Student: How can a small protein grip a site where greasy side chains lie among charged groups and loops with polar backbone? The target is a 5-formyltetrahydrofolate cyclo-ligase family protein from Candidatus Nitrosocosmicus oleophilus.

Target sequence: MSAQQRFLGSKYFSESKVIGLYYPILNEVQTFQIMSQAVLNLKTVCLPTIVDEQISFFKYDPTKSLKVGKYGIMEPETSSENMNHLLDIVITPGVVFDVTGNRIGYGKGYYDKFFNSIGFQNMTLVGLGYDFQLILEKIICNDQDVKMNTLISEKRMINVN

Starting minibinder, 63 residues: MIFLPISKEEKTFEEFEEYAKKELTEKFGDKIDPKYINSKLFKRILEIAFIMFGGREFTLKLI

Here is the predicted structure of the unmutated complex.
Amino acid sequence: MSAQQRFLGSKYFSESKVIGLYYPILNEVQTFQIMSQAVLNLKTVCLPTIVDEQISFFKYDPTKSLKVGKYGIMEPETSSENMNHLLDIVITPGVVFDVTGNRIGYGKGYYDKFFNSIGFQNMTLVGLGYDFQLILEKIICNDQDVKMNTLISEKRMINVN
Amino acid sequence: MIFLPISKEEKTFEEFEEYAKKELTEKFGDKIDPKYINSKLFKRILEIAFIMFGGREFTLKLI
């Protein structure tokens, strides 16, 4: 069972309507099964874009091509609908997660800034990764770092709060 | 917040670890706790980062 399949079998997927989903880069856990199943289940998929040094989520249209955005990340065209305030779940990438929900990202802090700027009290934040990315040791963090509500790997789901 | 730029060069983990420690010490000297950069935690974070980046260029937040 992959991490994607574990998410797809969860209540987080079945109950969601508007999913913020990353487009995988490097060796990140893939998200294409989540994208396709969300579309088939008539859910709205939103992908992140960098606009004015800030991340924003835009509606994914599977009939249109994606463009190469800032830092080489594949992004939706900016003409699509901005969905920042409609997200009910955000699948969040990271390099390392600890089992208490702390995350080490890619260093620009875009996700932490995004969550702090729009508010995340009505969102479920899901850290998606391989099980080797989940560590028992506590990650050093600060007041601006946002914790995940749930961590999902191919081996387990950890509900943090 | 401390960032470690990771280059596109193909490297072994040992070369990556040596590079990372050198870069952090040179750029952030007094701000880096020597006990942290020599800790099992830091090494584990670097091992995971090396796997995830595959030697490609990205900025990694380590502190």

Tutor: It has to cover nonpolar surface without stranding polar groups. The starting binder lays its third helix against the target's V95, V96, I104 and F132, while its second strand runs near the target's G107 and D145. All structures and binding effects here come from computation, not measurement.

Student: With that as the reference, what does L4I/I51E/T59I do?

Tutor: Predicted affinity falls. Binder position 4 has no steady contact either way, and E51 keeps the isoleucine's contacts with the target's N27 and F132. I59 loses the threonine's contact with target G107, a possible cause, though the edits come together.

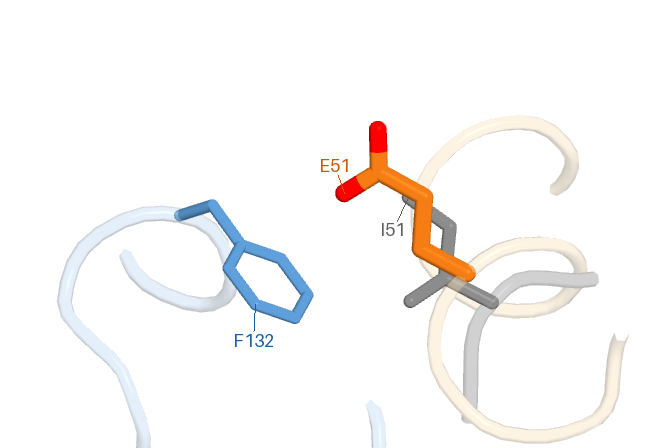
I51E beside target F132, with the old side chain gray, the new one orange and target residues blue. Here and below, any dashes link polar atoms that lie close in one sampled model; the text follows the consensus of the predictions, so the two can differ.

Student: What about F3A/A49L/R56M?

Tutor: Predicted affinity falls sharply. Position 3 stays out of contact, L49 presses against target V95, and M56 meets target N27. But the binder shifts, parting its Y36 from target I140 and breaking its K61 salt bridge to target D145. The added bulk may displace it.

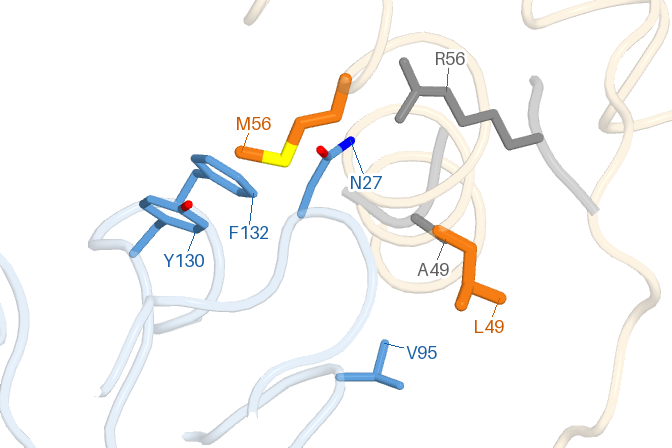
R56M and A49L near target N27, V95 and F132, with the old binder laid onto the new pose.

Student: And G54K alone?

Tutor: Predicted affinity holds about level. The loop glycine only grazes target N27, and the lysine finds no lasting partner.

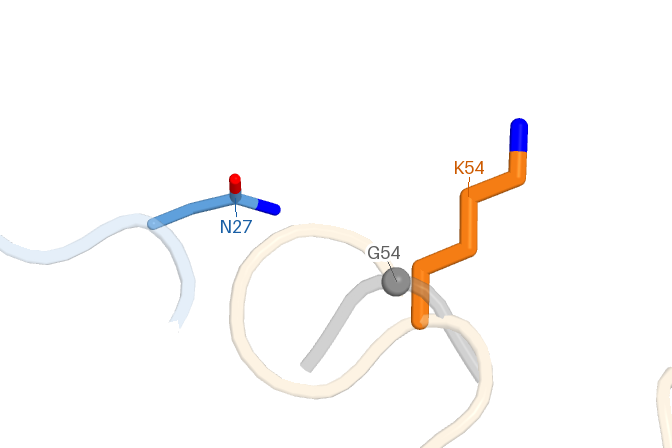
G54K beside target N27.

Student: What does the larger side chain of I48W do?

Tutor: The candidate is far less likely to bind, by the model. I48, on the third helix, nestles among the target's V95, V96, F132 and Q133. With tryptophan no reliable placement emerges, suggesting that the ring is too big for this hollow.

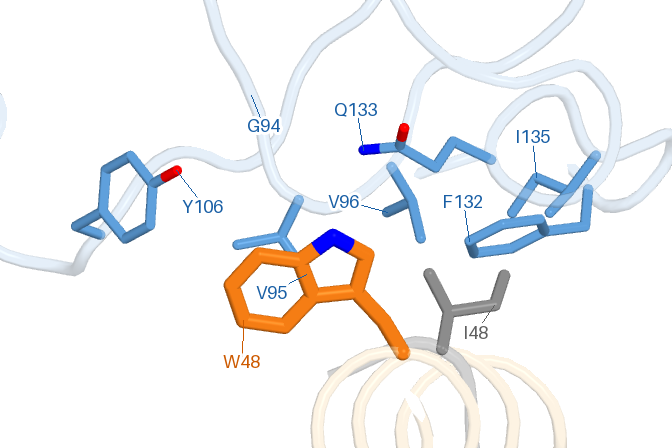
I48W among target V95, V96, F132 and Q133.

Student: And F3Y/I48E/T59L?

Tutor: Predicted affinity falls steeply, again without a trustworthy pose. Burying a charge in I48's largely nonpolar hollow would be costly, though the edits on the two strands may contribute.

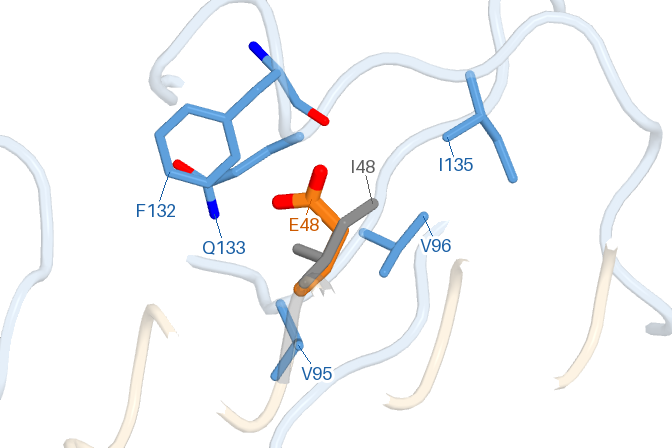
I48E near target V95, V96 and F132, with the variant laid onto the earlier design's pose.

Student: How does I45F/F53Y/R56K fare?

Tutor: There is a large fall in predicted affinity. F45 still meets the target's V96 and I104, Y53 adds V95 to its target partners L26 and Y106, and K56 only brushes L26. The binder moves and its Y36 leaves target I140, perhaps because the enlarged helix residues crowd the fit.

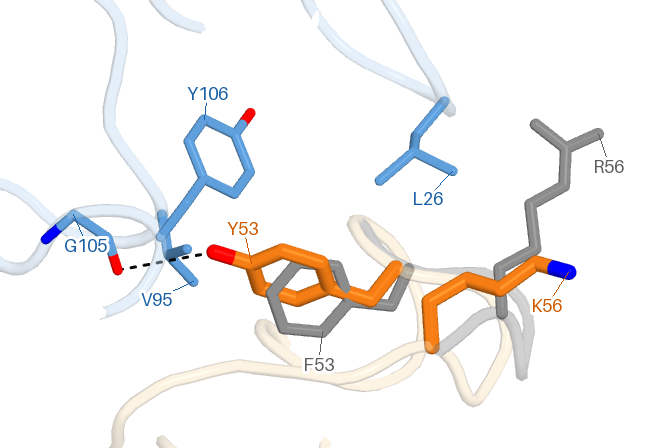
F53Y and R56K near target L26, V95 and Y106.

Student: What about F53L/R56Y/L60N?

Tutor: Predicted affinity barely changes. L53 keeps target Y106 but loses L26, while Y56 and N60 give up faint contacts. The pose shifts, breaking binder K61's salt bridge but bringing binder L62 against target F132, which may compensate.

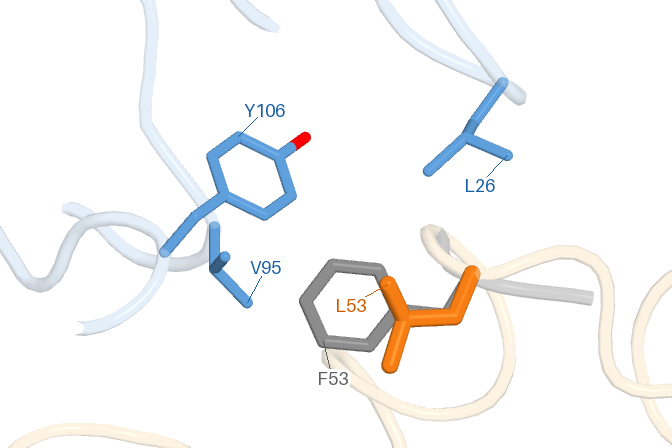
F53L near target L26, V95 and Y106.

Student: What does I51E do by itself?

Tutor: The candidate is about as likely to bind, by the model. Its hydrogen bond to target N27 uses backbone, and glutamate still lies against target F132. That points toward L4I or T59I, or the combination, for the earlier fall.

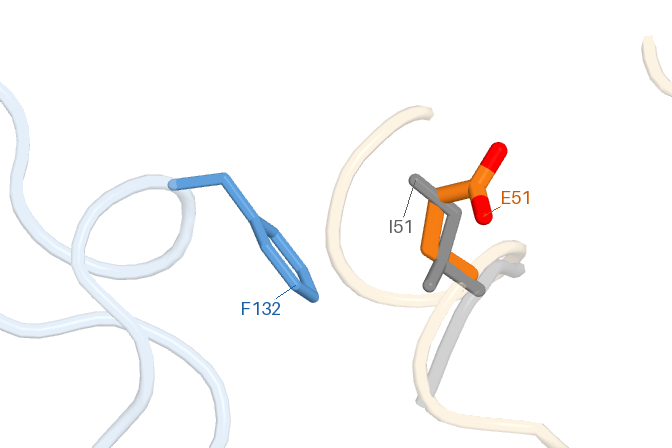
I51E beside target F132.

Student: And the charge reversal K61E?

Tutor: Predicted affinity rises, and this becomes the reference. The salt bridge to target D145 goes, but E61 lies along the target's G105, Y106 and G107, pairing backbones with G105 and hydrogen bonding to the G109 backbone. Binder L60 also settles against target I104. This closer fit apparently outweighs the like charge of nearby target D112.

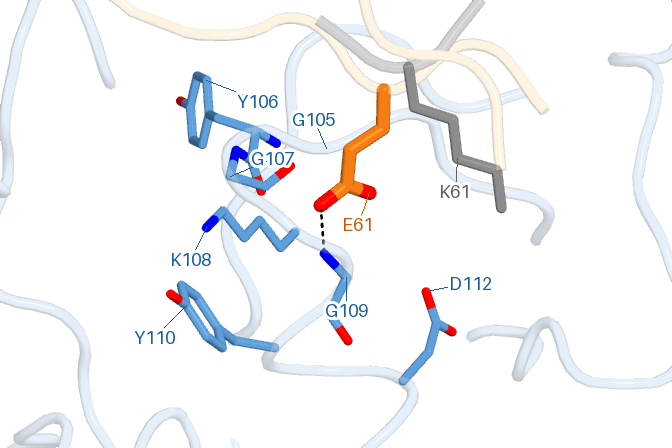
K61E beside the target's G105 to G109 loop and D112.

Student: From there, what about Y36R/R44F/E61G?

Tutor: Predicted affinity falls a long way. R36 and F44 keep their target partners, I140 and I135 respectively, but G61 loses the loop hydrogen bonds and the binder shifts. Flexible glycine may hold the strand poorly, though it is not isolated here.

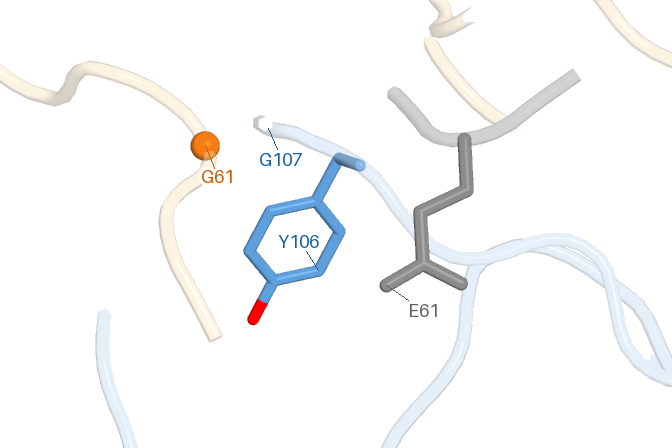
E61G near target Y106 and G107, with the old binder laid onto the new pose.

Student: And L60S?

Tutor: This candidate is less likely to bind, by the model. In the reference, L60 covers the target's V95 and I104; small, polar serine reaches neither, and the pose shifts. Leucine seems useful once seated there. Asparagine was tolerated earlier, but alongside other edits and when L60 made only light contact.

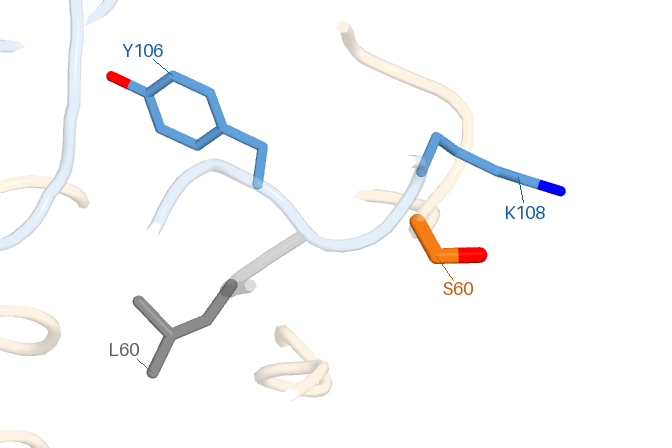
L60S near target Y106 and K108, with the old binder laid onto the new pose.

Student: What happens with L41Q/I51V/F53L?

Tutor: Predicted affinity falls. Q41 stays against target E137 and adds a hydrogen bond to the target's K138 backbone, V51 keeps the old contacts, and L53 reaches target Y106. However, binder I48 and L60 both leave target V95 as the pose shifts. The new bond may not repay that lost burial.

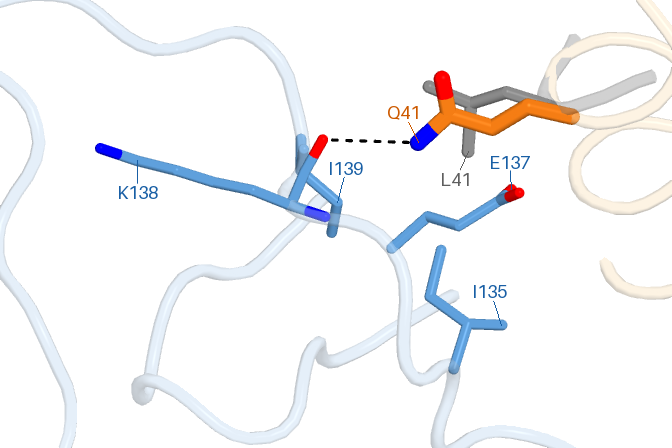
L41Q near target I135, E137 and K138.

Student: And R44K/R56H/I63F?

Tutor: The candidate is more likely to bind, by the model, and takes over as the reference. K44 keeps target I135 and adds a salt bridge to target E137, suiting lysine's greasy stem and charged tip. H56 stays against target L26. F63 keeps target I140 and gains a backbone hydrogen bond to target N142. Binder F3, M52 and F53 also reach the target's G109, Y130 and I25, respectively. No single edit can be credited.

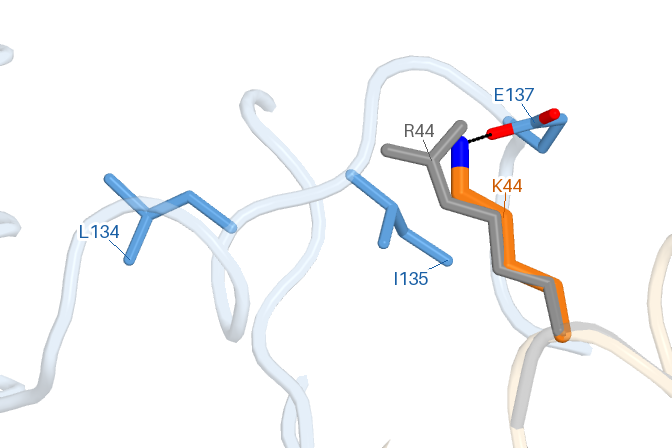
R44K near target L134, I135 and E137.

Student: What about M1S/K40V/G54K?

Tutor: Predicted affinity falls. S1 loses methionine's light contacts with the target's G109, D112 and D145, V40 has no steady partner, and K54 skims target N27. The contacts just gained by binder F3, M52 and F53 disappear, which may matter more.

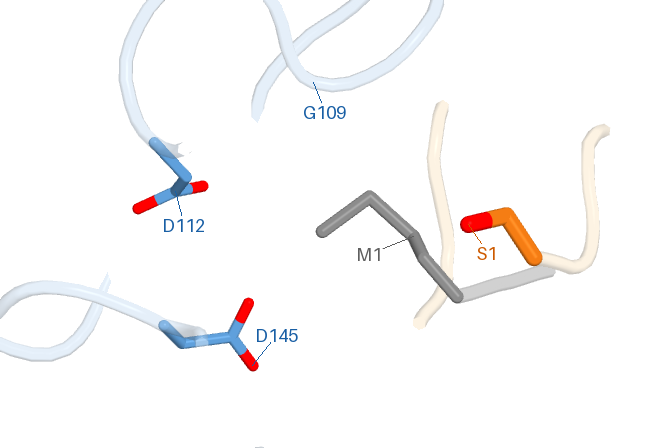
M1S near target G109, D112 and D145.

Student: And P5E/G54K/E61K?

Tutor: Again predicted affinity falls. E5 and K54 only graze the target's K108 and N27, respectively. K61 keeps the backbone pairing with target G105 and trades glutamate's other loop hydrogen bonds for salt bridges to target D112 and D145. The same F3, M52 and F53 contacts are lost.

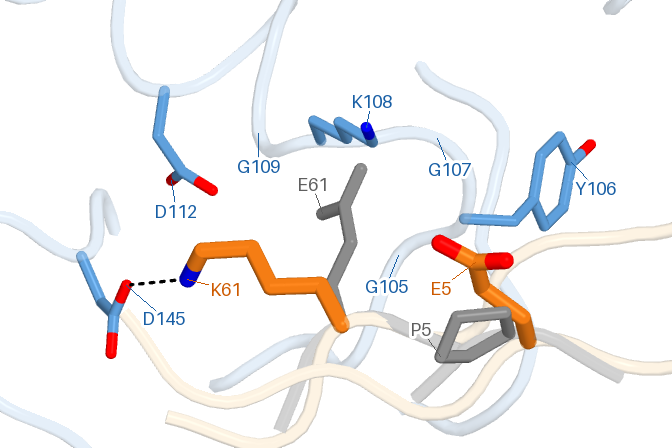
E61K and P5E near the target's G105 to G109 loop, D112 and D145.

Student: What does F58N do?

Tutor: It makes the candidate less likely to bind, by the model. Phenylalanine only brushes the target's Y71 and Y106, and asparagine actually sits closer to Y71. But binder F3, M52 and E61 each lose a contact, so the ring may help by supporting the binder's shape.

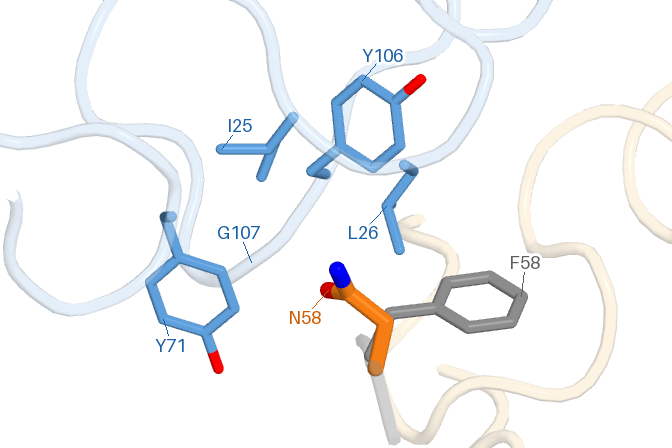
F58N near target L26, Y71 and Y106.

Student: And K40V/G54K/E61K?

Tutor: Predicted affinity falls sharply. V40 grazes target E137, K54 grazes target N27, and K61 again bridges to both target aspartates. Binder K44 leaves target I135, and binder F3 and M52 lose contacts. These changes do not clearly explain so large a fall.

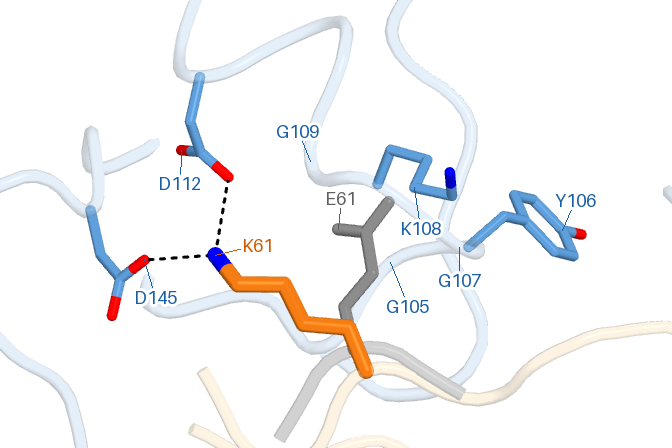
E61K near target G105, D112 and D145.

Student: What about K40V alone?

Tutor: Predicted affinity is essentially unchanged. Neither residue makes steady contact with the target from this helix position, so this edit alone does not account for those falls.

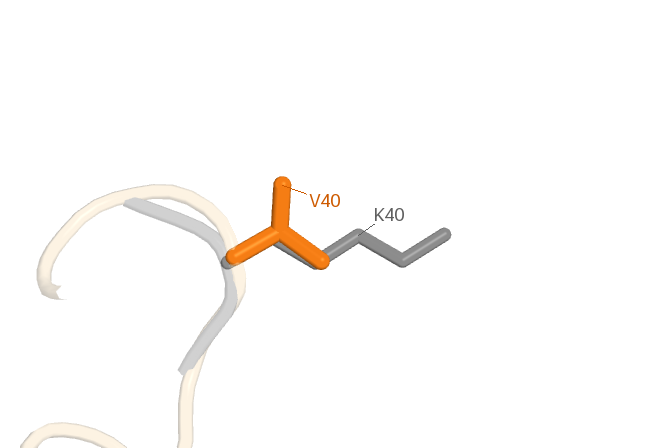
K40V, with no target residue close enough to be drawn.

Student: And M1S/E10I/E61K?

Tutor: Predicted affinity rises, making this the reference. S1 lightly touches target N142, and loop residue I10, like the glutamate before it, stays clear of the target. K61 pairs backbones with target G105 and forms salt bridges to D112 and D145. It did that in the losing candidates too, so the bridges alone cannot explain the rise. Those candidates also carried G54K, which may hurt in combination despite being neutral in the starting design.

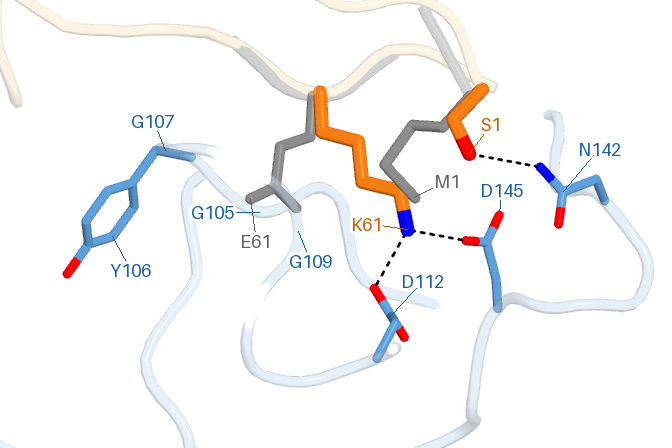
E61K and M1S near target G105, D112, N142 and D145.

Student: Which design is best overall?

Tutor: That last one, predicted to bind far better than the start, with a confidently modelled interface. It carries M1S/E10I/R44K/R56H/I63F, and position 61 is lysine again.

Final sequence: SIFLPISKEIKTFEEFEEYAKKELTEKFGDKIDPKYINSKLFKKILEIAFIMFGGHEFTLKLF

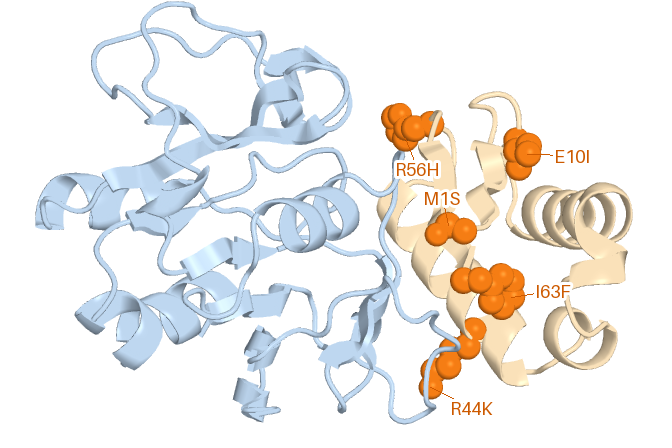
The final complex, with the target pale blue, the binder pale orange and side chains that differ from the start as orange spheres.

Student: So what does this target want from a binder?

Tutor: The predictions favor a nonpolar helix face, with binder I45 and I48 against the target's V96, I104 and F132, flanked by M52 and F53. On the second strand, they favor leucine at 60 over target V95 and I104, and phenylalanine kept at 58. Position 61 pairs its backbone with target G105 and takes either glutamate for the loop backbone or lysine for the aspartates, depending on the other edits. At the edge, the best design has binder K44 by target E137, and binder Y36 and F63 against target I140, while positions 40 and 51 tolerate the single edits tried.

The predictions argue against tryptophan at 48 and serine at 60. Less certainly, they disfavor charge at 48, added bulk at 45 or 49, glycine at 61, and G54K combined with other edits.